Nanobody swaps at a charged surface of a DUF6922 protein

A surface that mixes opposite charges with nonpolar side chains poses a chemical problem: a binder must cover the greasy parts without stranding polar groups away from water. The target here, a DUF6922 domain-containing protein from Flavobacteriales, presents such a site across helices and loops. All structures and effects on binding are computed, not measured.

Target sequence: MDFEKAYKTIIVRIIEHRKQDEIDKIVHFYGHEKVIKTIRDEIYFLPNYAIDRAIRFFPELKKEEMYCYLNRKDNPYHWI

Starting nanobody: QVQLQESGGGLVQPGGSLRLSCAASGSVDNIYNMGWYRQDPGKGRELVALIYSYGYPSYAGSVKGRFTISRDNAKNTVYLEMSSLKPEDTAVYYCNARQLEDDYDFLDFWGQGTQVTVSS

Numbering runs sequentially along each chain and follows no antibody scheme. Swapped residues belong to the binder, and the partners named for them belong to the target. Each round modifies the best design so far and is compared with it.

Round 1 swaps Y to R at position 32 in CDR1, where the tyrosine rests against the target's Q20 and F57. Were the binder to take on this swap, the predicted result would be improved binding. The arginine forms a salt bridge with D24 and a hydrogen bond to the F57 backbone. Its long, positive side chain probably suits the nearby acid better than a neutral ring. The swap is kept.

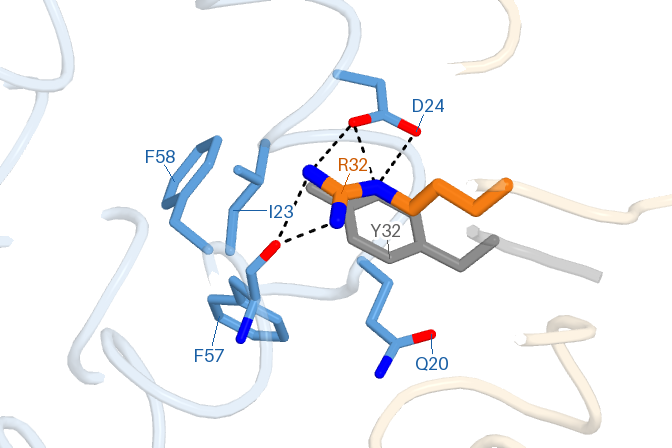
Y to R at position 32 near Q20, D24 and F57, with the old side chain gray, the new one orange and target residues blue. Only one of the repeated predictions is pictured each time, with dashes for its possible hydrogen bonds; the discussion ignores those that don't recur across predictions.

Round 2 swaps N to T at position 33, which grazes P59, and F to L at position 106 in CDR3, which lies against R56. In the computational screen, the pair is predicted to strengthen binding. The threonine still only grazes P59, while the leucine meets both R56 and F57. A smaller hydrophobic side chain may fit better here, though neither swap is tested alone. Both are kept.

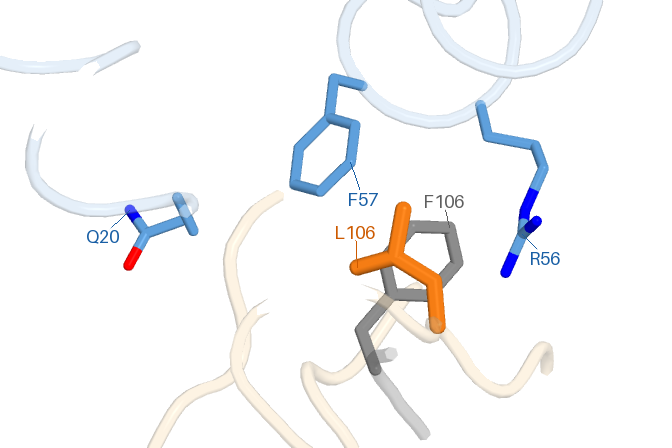
F to L at position 106, with the target's Q20, R56 and F57.

Round 3 swaps Y to Q at position 54 in CDR2 and D to S at position 105. The tyrosine contacts V27 and hydrogen-bonds to H32; the aspartate has no steady partner. The variant's predicted affinity comes out far behind. The glutamine merely brushes V27 and H32 and the serine finds no partner, so losing the ring and its hydrogen bond is the likelier cause.

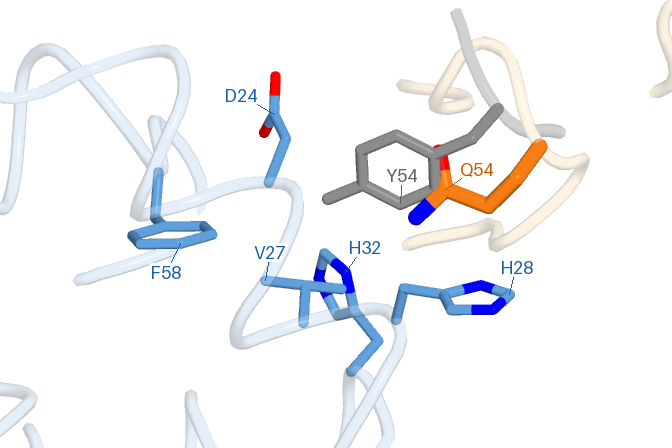
Y to Q at position 54, with the target's V27 and H32.

Round 4 swaps Y to H at position 52 and S to E at position 58, both in CDR2. The tyrosine sits among H32, F58, P59 and E60 and hydrogen-bonds to E60, which the serine also touches. Adopting both would bring a large predicted loss of binding. No reliable bound arrangement emerges. The shorter histidine may fail to reach E60, and the new glutamate may repel it.

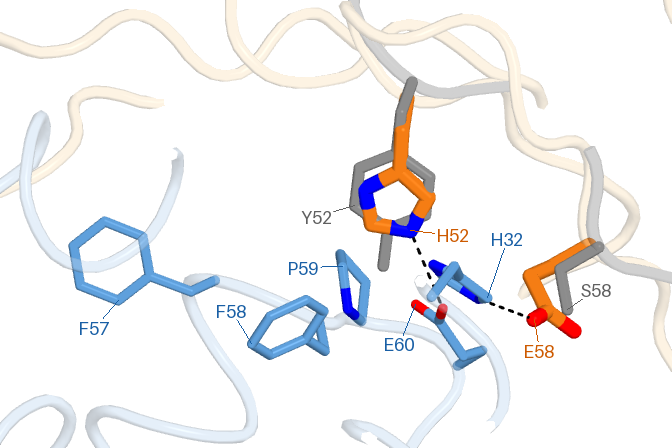
Y to H at position 52 and S to E at position 58, with the target's H32, F58, P59 and E60.

Round 5 swaps L to G at position 50, which covers P59 and E60, and Y to F at position 52, the hydrogen-bond donor to E60. These swaps are predicted to weaken binding greatly. The phenylalanine retains the ring contacts but lacks the hydroxyl for that bond, and the glycine loses touch with the target. Either loss could be responsible.

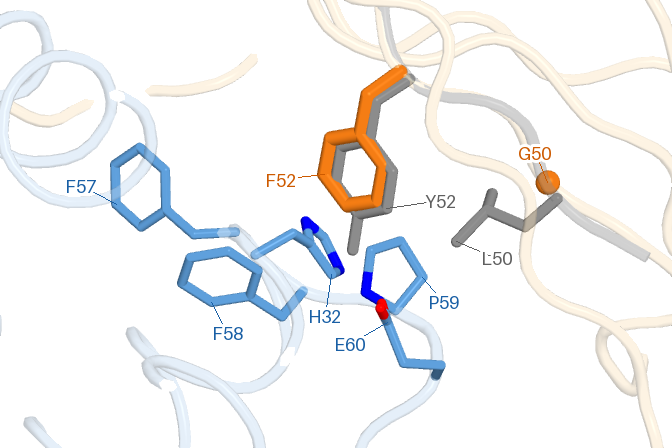
L to G at position 50 and Y to F at position 52, with the target's F58, P59 and E60.

Round 6 swaps Y to L at position 52, beside F58 and E60, and R to Y at position 98 in CDR3. The arginine hydrogen-bonds to the backbone of I55 and R56 and touches P59. Computed affinity comes out far behind, and the binder's placement becomes uncertain. Leucine cannot donate a side-chain hydrogen bond, and tyrosine probably cannot reproduce arginine's hold on the backbone.

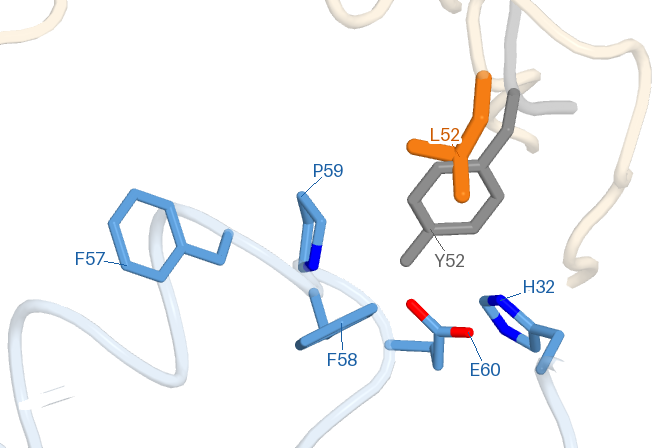
Y to L at position 52, with the target's H32, F58, P59 and E60.

Round 7 swaps Y to L at position 56, which touches H32 and hydrogen-bonds to E33, and D to W at position 103, which lies against K19 and shares a backbone hydrogen bond with Q20. The expected result is a large loss of binding. The leucine retains only H32 and the tryptophan only K19. Both hydrogen bonds disappear, which may explain the cost.

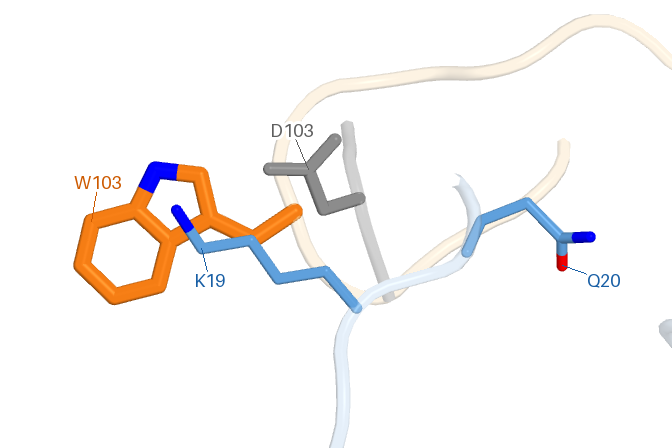
D to W at position 103, with the target's K19 and Q20.

Round 8 swaps only Y to Q at position 52, replacing the residue that contacts H32, F58, P59 and E60. The screen predicts much weaker binding and yields no dependable complex. This isolates the tyrosine's importance: glutamine can donate hydrogen bonds, but apparently cannot replace a ring that fills the space while presenting a hydroxyl to E60.

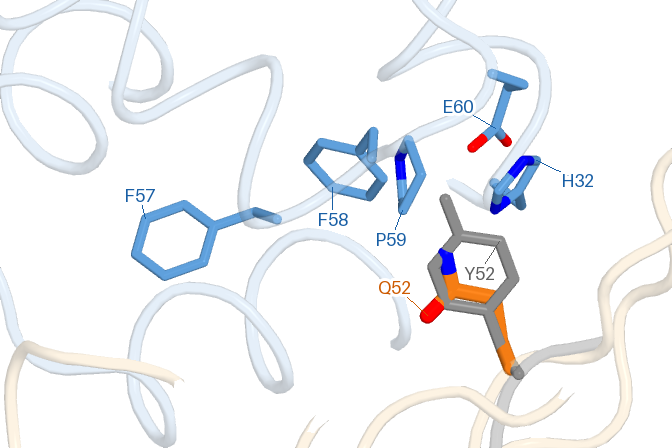
Y to Q at position 52, with the target's H32, F58, P59 and E60.

Round 9 swaps P to I at position 57, which has no steady partner, and L to R at position 100, which rests against Q20. Predicted affinity comes out ahead. The arginine retains Q20 and adds a salt bridge with D21, while the isoleucine stays clear of the target. Charge pairing is a plausible reason, although the bridge does not persist in later models and the isoleucine could act through loop shape. Both are kept.

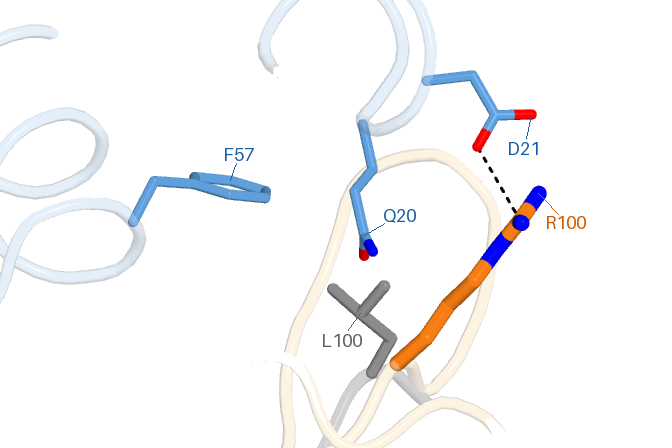
L to R at position 100, with the target's Q20, D21 and F57.

Round 10 swaps E to L at position 101, which makes no steady contact, and L to Q at position 107, which grazes R56. Taking on both would improve binding, by prediction. Neither gains a partner, although the binder's T33 settles against P59, and the target's R56 trades side-chain contact with the binder's L106 for R98. The contacts do not clearly explain the gain. Both are kept.

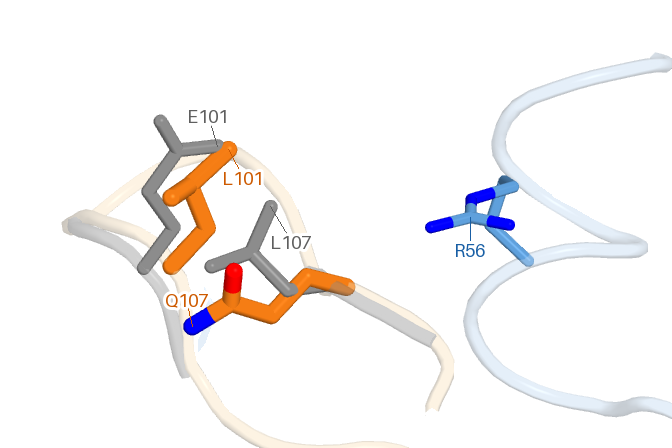
E to L at position 101 and L to Q at position 107, with the target's R56.

Round 11 swaps D to N at position 103, where the aspartate now forms a salt bridge with K19. This swap is predicted to weaken binding. The asparagine preserves contact with K19 and the backbone bond to Q20, but the bridge is gone and some contacts elsewhere lapse. Since the two side chains are similar in shape, the negative charge probably matters.

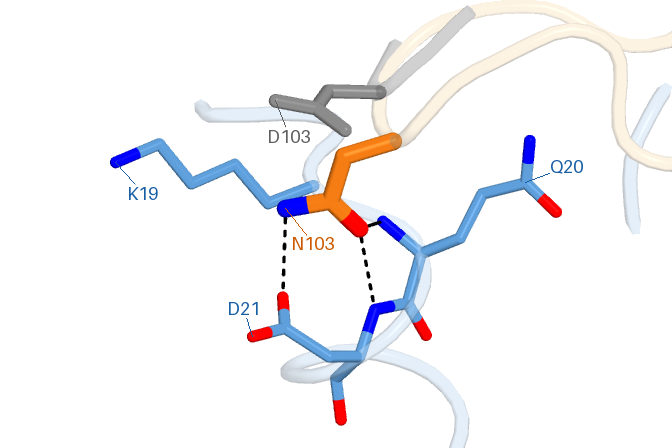
D to N at position 103, with the target's K19, Q20 and D21.

Round 12 swaps T to F at position 33, against P59, and L to V at position 106, which touches F57 and makes a backbone hydrogen bond to R56. Modelled affinity comes out far behind. The phenylalanine still meets P59, but the valine loses F57 and the bond to R56. Valine may be too short, or the added ring may crowd its neighbors.

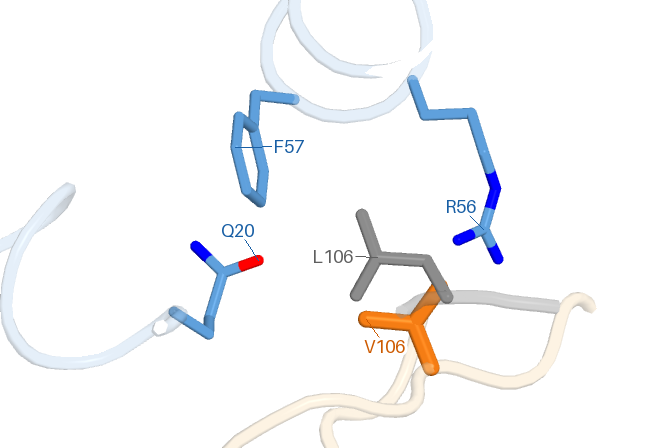
L to V at position 106, with the target's Q20, R56 and F57.

Round 13 swaps Y to I at position 54, beside V27 and H32, and R to Y at position 100, against Q20. The predicted result is a loss of binding. The new tyrosine retains Q20 and hydrogen-bonds to D24, but the isoleucine only skims V27 and H32. Hydrophobicity alone seems insufficient at position 54, though the lost charge at 100 may contribute.

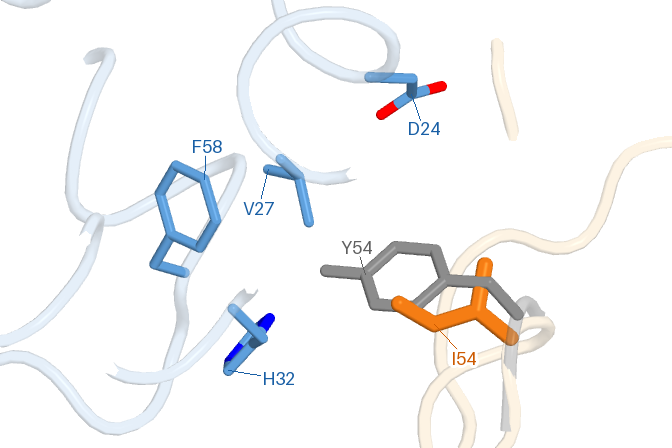
Y to I at position 54, with the target's V27 and H32.

Round 14 applies Y to Q at position 54 and D to S at position 105 to the updated design, where the tyrosine still meets V27 and H32 and the aspartate has no partner. Binding is predicted to weaken. The glutamine leaves the target, and the serine only brushes Q20 and F57. The binder's Y56 also loses its bond to E33, suggesting that Y54 helps seat CDR2.

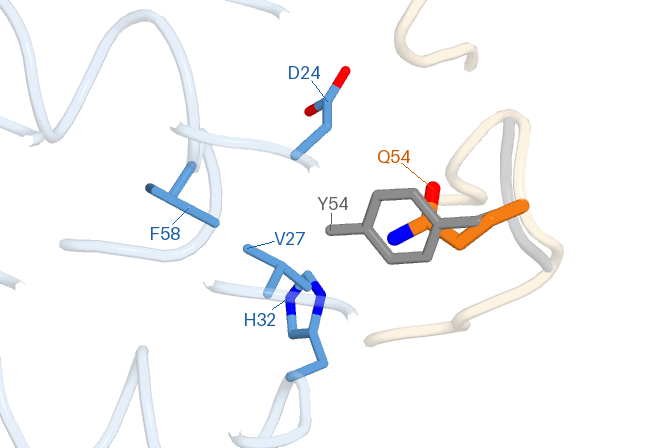
Y to Q at position 54, with the target's D24, V27, H32 and F58.

Round 15 swaps L to R at position 50, over P59 and E60, and L to R at position 106, beside R56 and F57. Predicted affinity falls far behind, and no trustworthy placement is found. Both swaps bring charge against nonpolar rings, and the arginine at 106 may also repel R56.

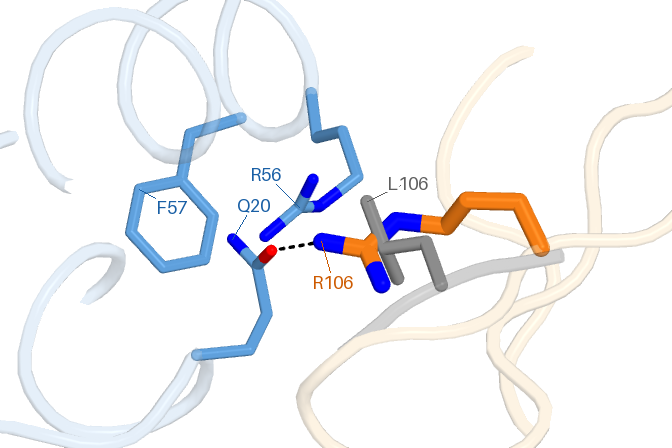
L to R at position 106, with the target's Q20, R56 and F57.

Round 16 swaps R to Q at position 98, which bonds to the I55 and R56 backbone near R56's own positive charge, and L to F at position 106, against F57. The expected result is a loss of binding. The phenylalanine touches Q20, R56 and F57, while the glutamine retains only the bond to R56. Arginine's fuller backbone grip may outweigh its charge repulsion, but the larger ring could share the blame.

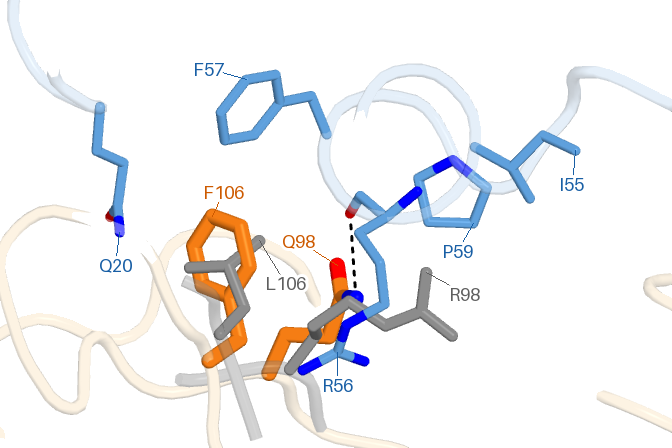
R to Q at position 98 and L to F at position 106, with the target's I55, R56, F57 and P59.

Round 17 swaps Y to F at position 52 and Y to Q at position 54, the hydrogen-bond partners of E60 and H32 respectively. The screen predicts greatly weakened binding. The phenylalanine loses P59 and the bond to E60, and the glutamine makes no steady contact. New backbone bonds from the binder's CDR3 to Q20 apparently do not compensate.

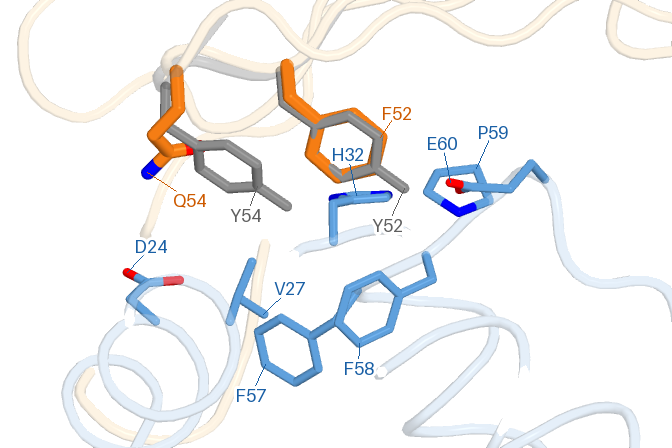
Y to F at position 52 and Y to Q at position 54, with the target's V27, H32, P59 and E60.

Round 18 swaps L to Y at position 50, over P59 and E60, and Y to Q at position 104, which lies along R18 and K19 and makes a backbone hydrogen bond to R53. Computed affinity comes out far behind. The new tyrosine retains only P59, and the glutamine only the backbone bond. Excess bulk at 50 or the missing ring against the basic side chains could account for this.

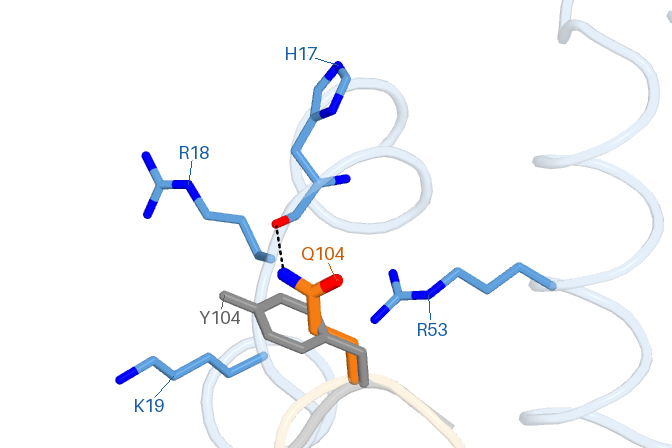
Y to Q at position 104, with the target's R18, K19 and R53.

Round 19 swaps R to L at position 100, against Q20, and L to F at position 106, beside R56 and F57, restoring both starting residues. The predicted result is a large loss of binding. The leucine still meets Q20, but the phenylalanine touches R56 without the backbone bond or the F57 contact. This suggests that at least one of these positions contributed to the earlier gains.

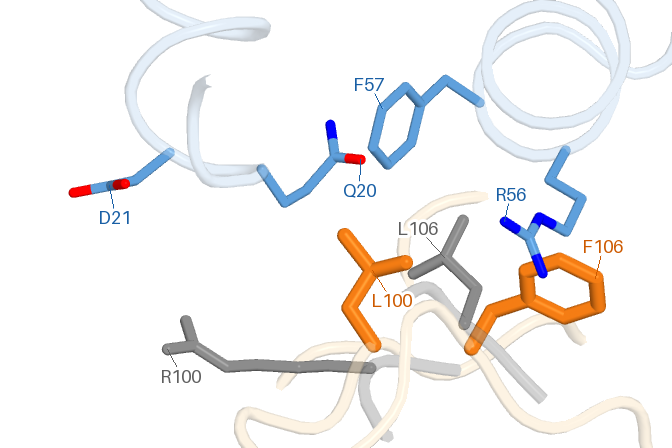
R to L at position 100 and L to F at position 106, with the target's Q20, D21, R56 and F57.

The best design overall is that of round 10, carrying the swaps from rounds 1, 2, 9 and 10. It is predicted to bind far better than the start, with a confidently modelled interface.

Final nanobody: QVQLQESGGGLVQPGGSLRLSCAASGSVDNIRTMGWYRQDPGKGRELVALIYSYGYISYAGSVKGRFTISRDNAKNTVYLEMSSLKPEDTAVYYCNARQRLDDYDLQDFWGQGTQVTVSS

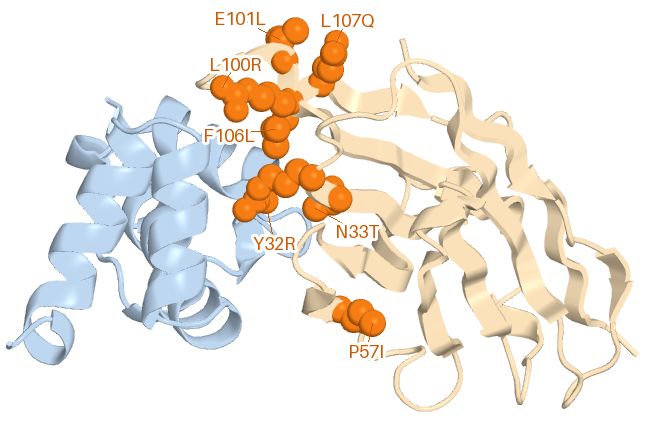
The final complex, with the target pale blue, the binder pale orange and side chains that differ from the start as orange spheres.

The predictions favor a binder that presents CDR2 tyrosines to the target, with Y52 reaching F58, P59 and E60, Y54 meeting V27 and H32, and Y56 bonding to E33. They also favor complementary charges, with R32 facing the target's D24 and D103 facing its K19. Single swaps support the binder's R32, Y52 and D103; the other preferences rest on paired swaps and are less certain. These include medium-sized leucines at 50 and 106 against the target's P59 and F57, arginine at 98 for its backbone, arginine at 100 near its Q20 and D21, and tyrosine at 104 along its R18 and K19. On these predictions, a design should avoid stripping rings or hydroxyls from the tyrosines, neutralizing position 103, and making either leucine smaller, bulkier or charged.